# Substitutions in a nanobody against a PemK/MazF family toxin

The starting design was a 124-residue nanobody (VHH) directed at a bacterial PemK/MazF family toxin from a type II toxin-antitoxin system. Nothing was assayed: every structure and every effect on binding was predicted by a model.

Target sequence: MRGDIWTVAGGVFASKPRPALVIQDDRFDANDSLTVLPLTSTLVDIPLLRIPVQPSELSGLVRESHIMIDKLTTVRRASVQTRVGRLAPVQMVEVERALLVFLGIA

Starting design: EVQVVESGGGLVQPGGSLRLSCAASGFTFSSDSTVIAWYRQAPGNQHERVAIIYPKDKIFYRDSVKGRFTISRDNAKNTGYLQMNSLKSEDTAVYYCATTDVALRLENPYDFYWGQGTQVTVSS

A model of the two together, with the target as the first chain:
């Protein structure tokens, strides 16, 4: 679950499903909601706020994408639709570090 | 206008075979840029990817269908296929074809053209 990429629809994600990275710890899987970071294939060089993810068998993506660190959001679990893939553990560490910086913790 | 239409679904007994087709119009299939994927959804379950062809014919399968299902593309007919052999009851689902061209500049990295789905039922 944490580290997985799923499509999410509705709410701030508009009508079409969009990929998002699950960053919520699995200990909270009973929660009605899920905290995610959306992905985009609009590639803008914004250091620390955009983490590149390449298309691969593991990620399940078909285009080079960026994880948007500053667009952290919470969605209902019912809005989560299709598993796309997941991040490699080394990339999850990079995402975690970026989140800590963005939130002023590190 | 891009359109995607699935066909070939139906009722089949366990151990049987079906061949699904995915006819596309509005863009031309190319080994260099076309992605074709098959997804399925059973009642009460979420969508899951069954098979995918990436550009340059890199093919991947879900573990539960590997060895039984074969995905292919016929560029001359602008059609993708999913050959499903040794079917099991757990393969019962609506199967969806999804296709895109990676040369298209899309903001949503998961923005596919989707068919309406075709029902596959494996039952004795």
């Amino acid at each position: 679950m944490r580290g997985d990429i799923w499509t999410v629809a509705g709410g701030v994600f508009a009508s079409k499903p969009r990929p998002a990275l699950v960053i919520q710890d699995d200990r909270f899987d009973a929660n009605d909601s899920l905290t995610v970071l959306p992905l985009t294939s609009t590639l803008v060089d914004i250091p620390l706020l955009r983490i590149p993810v390449q298309p691969s068998e593991l990620s399940g993506l078909v285009r080079e994408s960026h994880i948007m660190i500053d667009k952290l959001t919470t969605v209902r679990r019912a809005s989560v639709q299709t598993r796309v893939g997941r991040l490699a553990p080394v990339q999850m560490v990079e995402v975690e570090r970026a989140l800590l910086v963005f939130l002023g913790i590190a | 206008e891009v359109q995607v239409v699935e066909s070939g679904g139906g009722l089949v007994q366990p151990g049987g075979s079906l061949r699904l087709s995915c006819a596309a119009s509005g863009f031309t299939f190319s080994s260099d840029s076309t992605v074709i994927a098959w997804y399925r959804q059973a009642p009460g379950n979420q969508h899951e990817r069954v098979a995918i062809i990436y550009p340059k014919d890199k093919i991947f399968y879900r573990d539960s269908v590997k060895g039984r299902f074969t995905i292919s593309r016929d560029n001359a007919k602008n059609t993708g296929y999913l050959q499903m052999n040794s079917l099991k009851s757990e393969d019962t689902a609506v199967y969806y074809c999804a296709t895109t061209d990676v040369a298209l500049r899309l903001e949503n990295p998961y923005d596919f053209y989707w068919g309406q789905g075709t029902q596959v039922t494996v039952s004795s």

Residues are numbered sequentially along each chain, without an antibody scheme. CDR3 supplied most of the interface. Its E107 formed a salt bridge with target R18 and hydrogen bonds with target T40 and S41, while its D111 paired with target K16. Binder P109 nestled among target P19, L39, T40, S41 and S65, and binder Y110 covered target T7, P19 and V84. CDR2 met the target loop from E57 to V62, and the framework leaned on target W6 and T82.

Each trial was compared with the parent sequence, meaning the best design up to that point.

## Trial 1: F112R

F112R was expected to weaken the complex. The binder's phenylalanine had rested against target V62, a nonpolar side chain probably ill suited to a charged partner, although the variant could not be placed reliably. The parent sequence was kept.

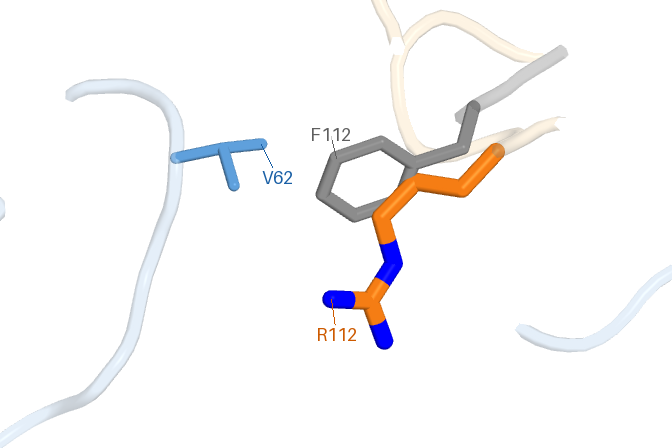
F112R beside target V62, with the old side chain in gray, the new one in orange and the target in blue. The close-ups each come from a single predicted structure, whose polar contacts are dashed; the discussion ignores those that don't recur across predictions.

## Trial 2: F60K

Variant F60K had lower predicted affinity than the parent sequence and was dropped. In CDR2, F60 had lain against target E57. Lysine might seem a natural partner for glutamate, but no dependable structure emerged to support that pairing.

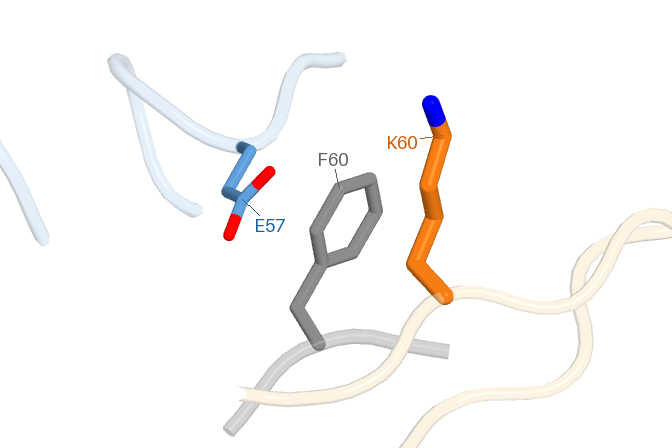
F60K beside target E57.

## Trial 3: Y110F

Y110F tended to improve modelled binding and was carried forward. Without its hydroxyl, the ring still covered target T7, P19 and V84, so this largely nonpolar patch may prefer a less polar partner. Elsewhere, binder R49 lost its hydrogen bond to the backbone of target G60; the contacts alone did not explain the gain.

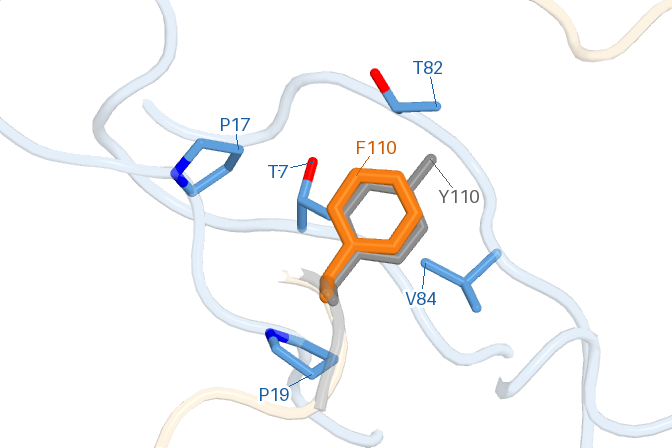
Y110F among target T7, P17, P19, T82 and V84.

## Trial 4: E107D+P109A

After E107D+P109A, the binder was predicted to bind far more loosely, and the pair was discarded. Both substitutions shrank central CDR3 residues: the acid paired with target R18 and the proline seated against target P19 and L39. The resulting arrangement was uncertain, and neither substitution could be blamed alone.

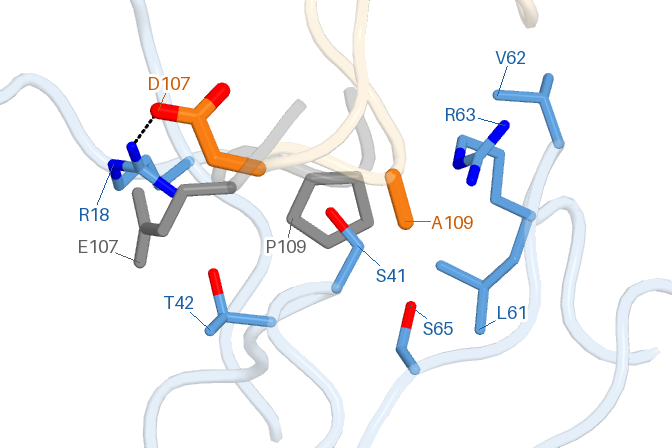
E107D+P109A near target R18, S41, R63 and S65.

## Trial 5: A103S+L106D+E107D

Predicted binding after A103S+L106D+E107D improved greatly, and this variant became the parent sequence. Binder D107 kept the salt bridge to target R18 and added a backbone hydrogen bond to it. Binder D106 retained its backbone bond to target S41 but gave up leucine's packing on target R63. Position 103 made no lasting contact before or after.

Nearby, binder R49 gained a hydrogen bond to the backbone of target E57, while binder D111 lost its salt bridge to target K16. The shorter acid may have reseated the loop, but the credit belonged to the three substitutions together.

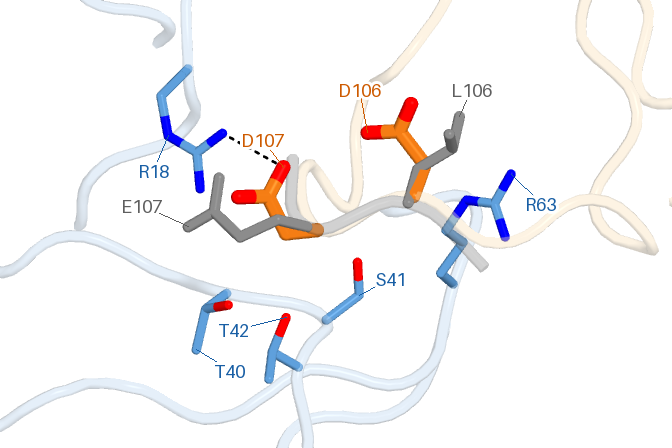
L106D+E107D near target R18, T40, S41 and R63.

## Trial 6: F60R+R105Y+F110W

F60R+R105Y+F110W was expected to weaken the complex greatly and was rejected. Each new side chain added a contact: R60 a salt bridge to target E57, Y105 a hydrogen bond to target T42, and W110 packing on target T82. However, binder R49 and Y54 lost their hydrogen bonds to the target backbone at E57 and S56, losses that may have outweighed the additions.

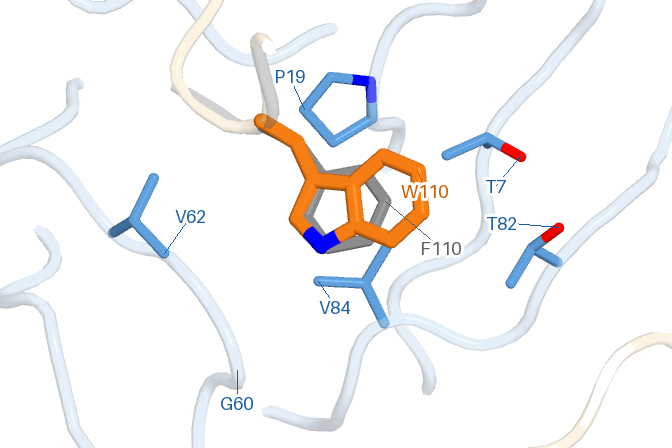
F110W among target T7, P19, T82 and V84.

## Trial 7: R105P+D106S

Variant R105P+D106S had higher computed affinity and became the parent sequence. Binder P105, like the arginine before it, only grazed target R63. Binder S106 kept the backbone bond to target S41 and restored packing on target R63. Proline may have stiffened CDR3 while serine fitted a tight space, though their effects were not separated.

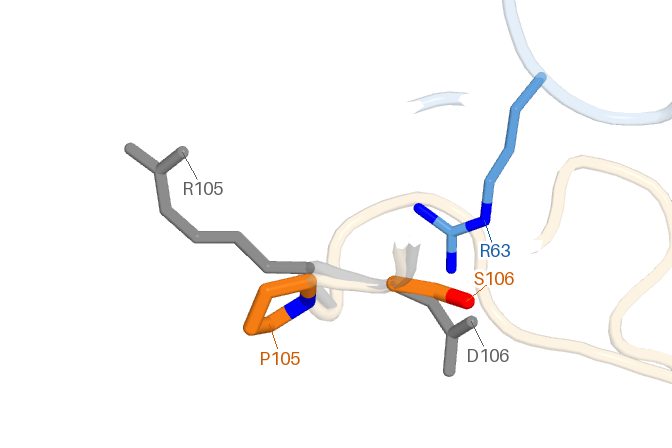
R105P+D106S beside target R63.

## Trial 8: L104Y

L104Y tended to leave modelled binding alone, so leucine stayed. Both residues hydrogen-bonded to target R63 through the CDR3 backbone, which probably explains why exchanging the side chain mattered little.

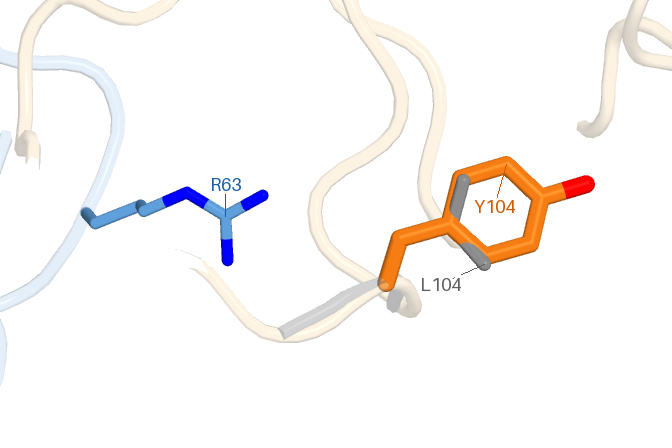
L104Y beside target R63.

## Trial 9: F60K

After F60K, now in a different background, the binder was predicted to bind much more loosely. Phenylalanine had packed against target E57, whereas lysine found no stable contact. Binder R49 and Y54 also lost hydrogen bonds to target E57 and L61, suggesting that the ring supported its neighbors. F60 was retained.

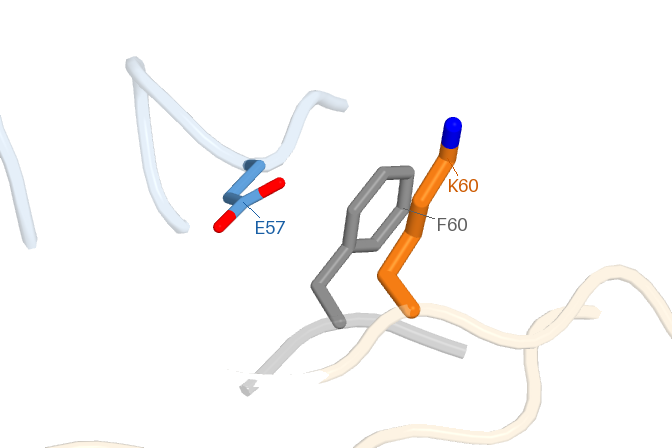
F60K next to target E57.

## Trial 10: P109D+D111S

Computed binding after P109D+D111S deteriorated sharply, and the parent sequence stood. Binder P109 had been enclosed by target residues including P19, L39 and L61, and binder D111 had by now formed a salt bridge with target R63. Burying a charge and removing an ion pair could both be costly, but there was no trustworthy structure to confirm either.

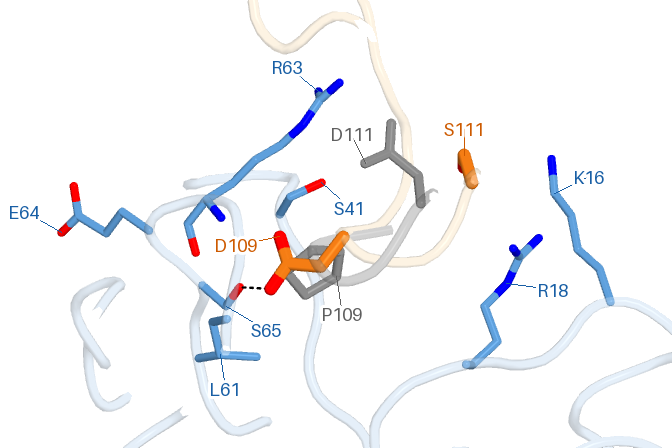
P109D+D111S near target K16, S41, L61 and R63.

## Trial 11: T100V+D111Q

T100V+D111Q was expected to weaken the complex and was set aside. Binder T100 had packed against target V62, while binder D111 had engaged target K16 through its backbone and target R63 through its charge. Both replacements merely brushed V62 and R63, and binder F112 and Y113 lost contacts with K16. This end of CDR3 had apparently loosened.

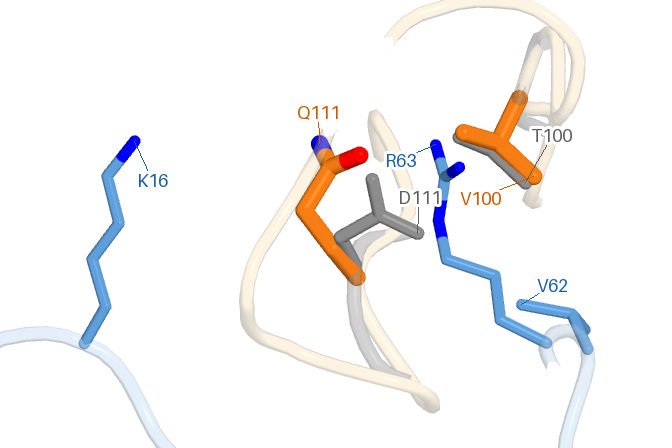
T100V+D111Q near target K16, V62 and R63.

## Trial 12: V102W+D107N+D111W

After V102W+D107N+D111W, the binder was predicted to hold the target far less tightly, and none of the three was kept. The variant removed the acids facing target R18 and R63 and put a bulky ring where valine had fitted against target V62 and R63. Lost charge and crowding were both plausible causes, but its placement remained unresolved.

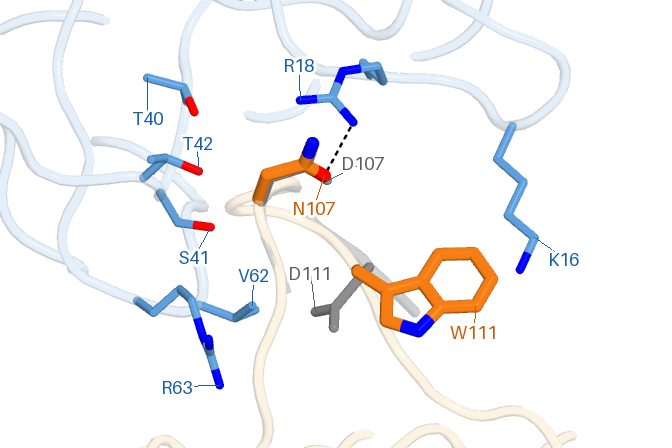
D107N+D111W near target K16, R18, S41 and R63.

## Trial 13: Y54H

Variant Y54H had much lower predicted affinity, so tyrosine stayed. In CDR2, Y54 had packed against target S56 and hydrogen-bonded to the backbone of target S56 and L61. Histidine only rested on target V62, probably because it was too short to make those bonds.

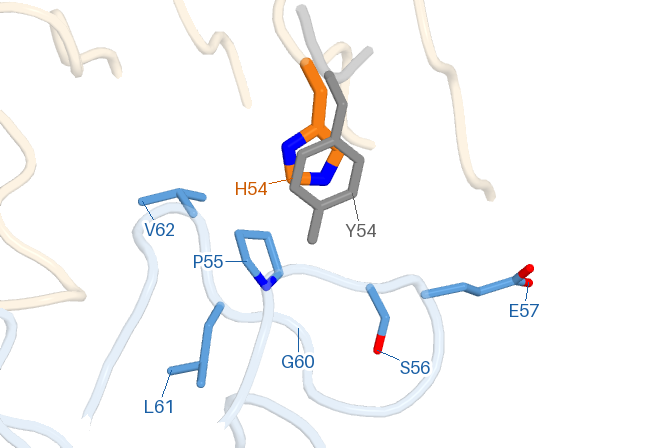
Y54H near target S56, E57, L61 and V62.

## Trial 14: S106Y

S106Y tended to worsen modelled binding severely and was rejected. Serine had sat against target R63, with its backbone bonded to target S41. Leucine and aspartate had also been accommodated here, so a rigid aromatic ring may have exceeded the available room, although the variant's geometry was uncertain.

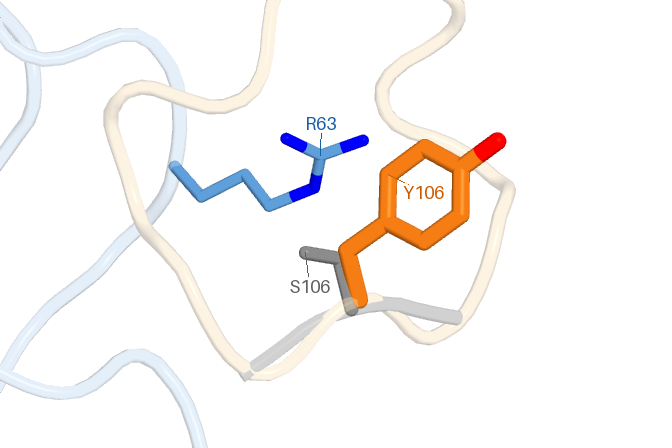
S106Y beside target R63.

## Trial 15: L104E+F110N+F112L

Predicted binding after L104E+F110N+F112L deteriorated greatly, leaving the parent sequence in place. Binder E104 kept the backbone bond to target R63. Binder N110 still touched target P19 but left T7 and V84 for L61 and the V62 backbone. Binder L112 lost phenylalanine's contact with target V62 and scarcely reached target K16. Loss of aromatic packing was a likely, though unisolated, cause.

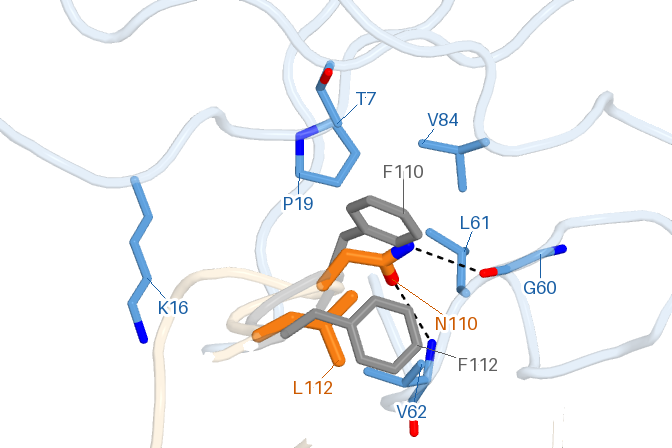
F110N+F112L among target T7, K16, P19, V62 and V84.

## Trial 16: F112P

F112P was expected to weaken the complex substantially and was not adopted. Phenylalanine had packed against target V62 and formed a backbone hydrogen bond with target K16. Proline, which has neither an aromatic ring nor a backbone NH, kept neither contact. Binder V102 also lost its hold on target R63, suggesting a wider distortion of CDR3.

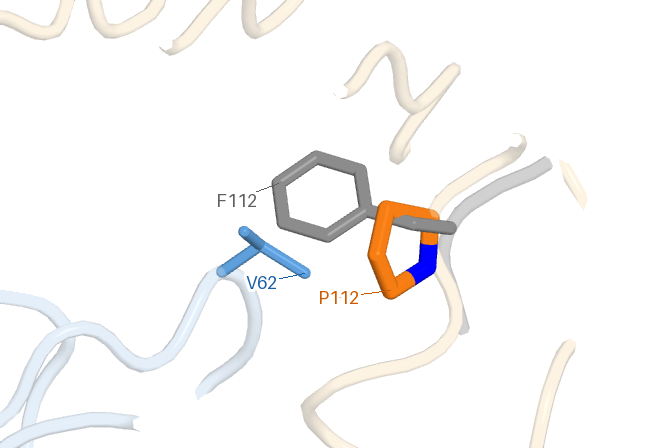
F112P beside target V62.

## Trial 17: Y54F+P109A

Variant Y54F+P109A had far lower computed affinity and was discarded. Lacking a hydroxyl, binder F54 still touched target S56 but lost the hydrogen bonds to target S56 and L61. Binder A109 no longer reached target P19, L39, T40 or S65, and binder D107 lost backbone bonds to target R18 and T40. Either substitution could have contributed.

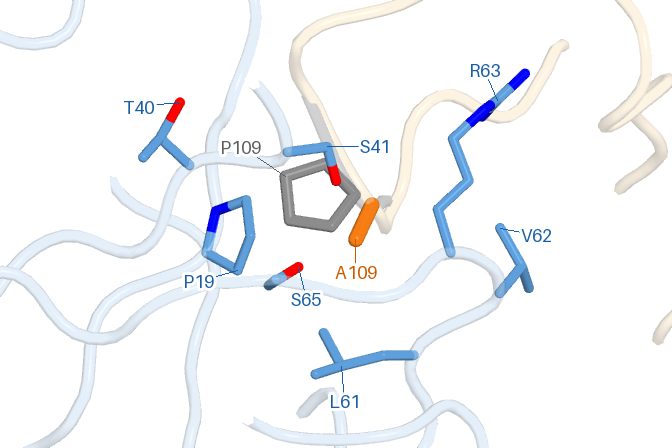
P109A among target P19, T40, S41, L61, R63 and S65.

## What the predictions favor

The best design came from trial 7 and carried A103S+R105P+D106S+E107D+Y110F as its latest substitution at each altered position, with serine standing in place of the original L106. It was predicted to bind far better than the start, with a confidently modelled interface.

Final design: EVQVVESGGGLVQPGGSLRLSCAASGFTFSSDSTVIAWYRQAPGNQHERVAIIYPKDKIFYRDSVKGRFTISRDNAKNTGYLQMNSLKSEDTAVYYCATTDVSLPSDNPFDFYWGQGTQVTVSS

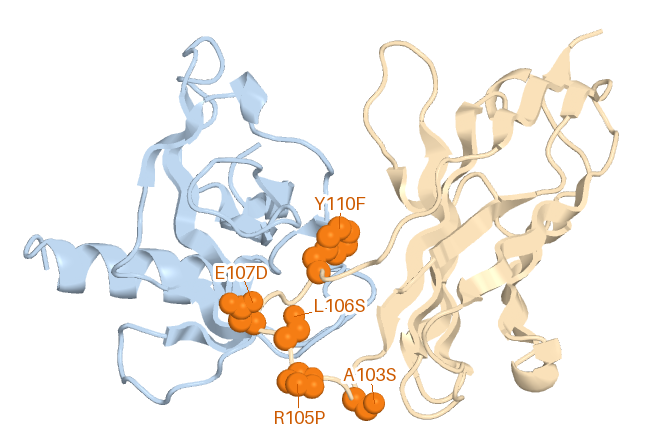
The final complex, with the target in pale blue, the binder in pale orange and the side chains that differ from the start as orange spheres.

The predictions favor a CDR3 with a nonpolar core flanked by acids. Binder P109 fills the hollow around target P19 and L39, F110 covers target T7, P19 and V84, and F112 rests on target V62. Aspartates at binder positions 107 and 111 meet target R18 and R63, while proline and serine together suit positions 105 and 106. In CDR2, the preference is for tyrosine at 54, whose hydroxyl reaches the target backbone, and phenylalanine at 60.

The predictions argue against positive charge at binder positions 60 and 112, proline at 112 and a bulky ring at 106. Every variant that replaced P109 or D111 also ranked lower, though always with other substitutions present. Position 104, which bonds through its backbone, tolerated tyrosine. Added contacts were no guarantee of better predicted binding when existing hydrogen bonds to the target backbone were lost.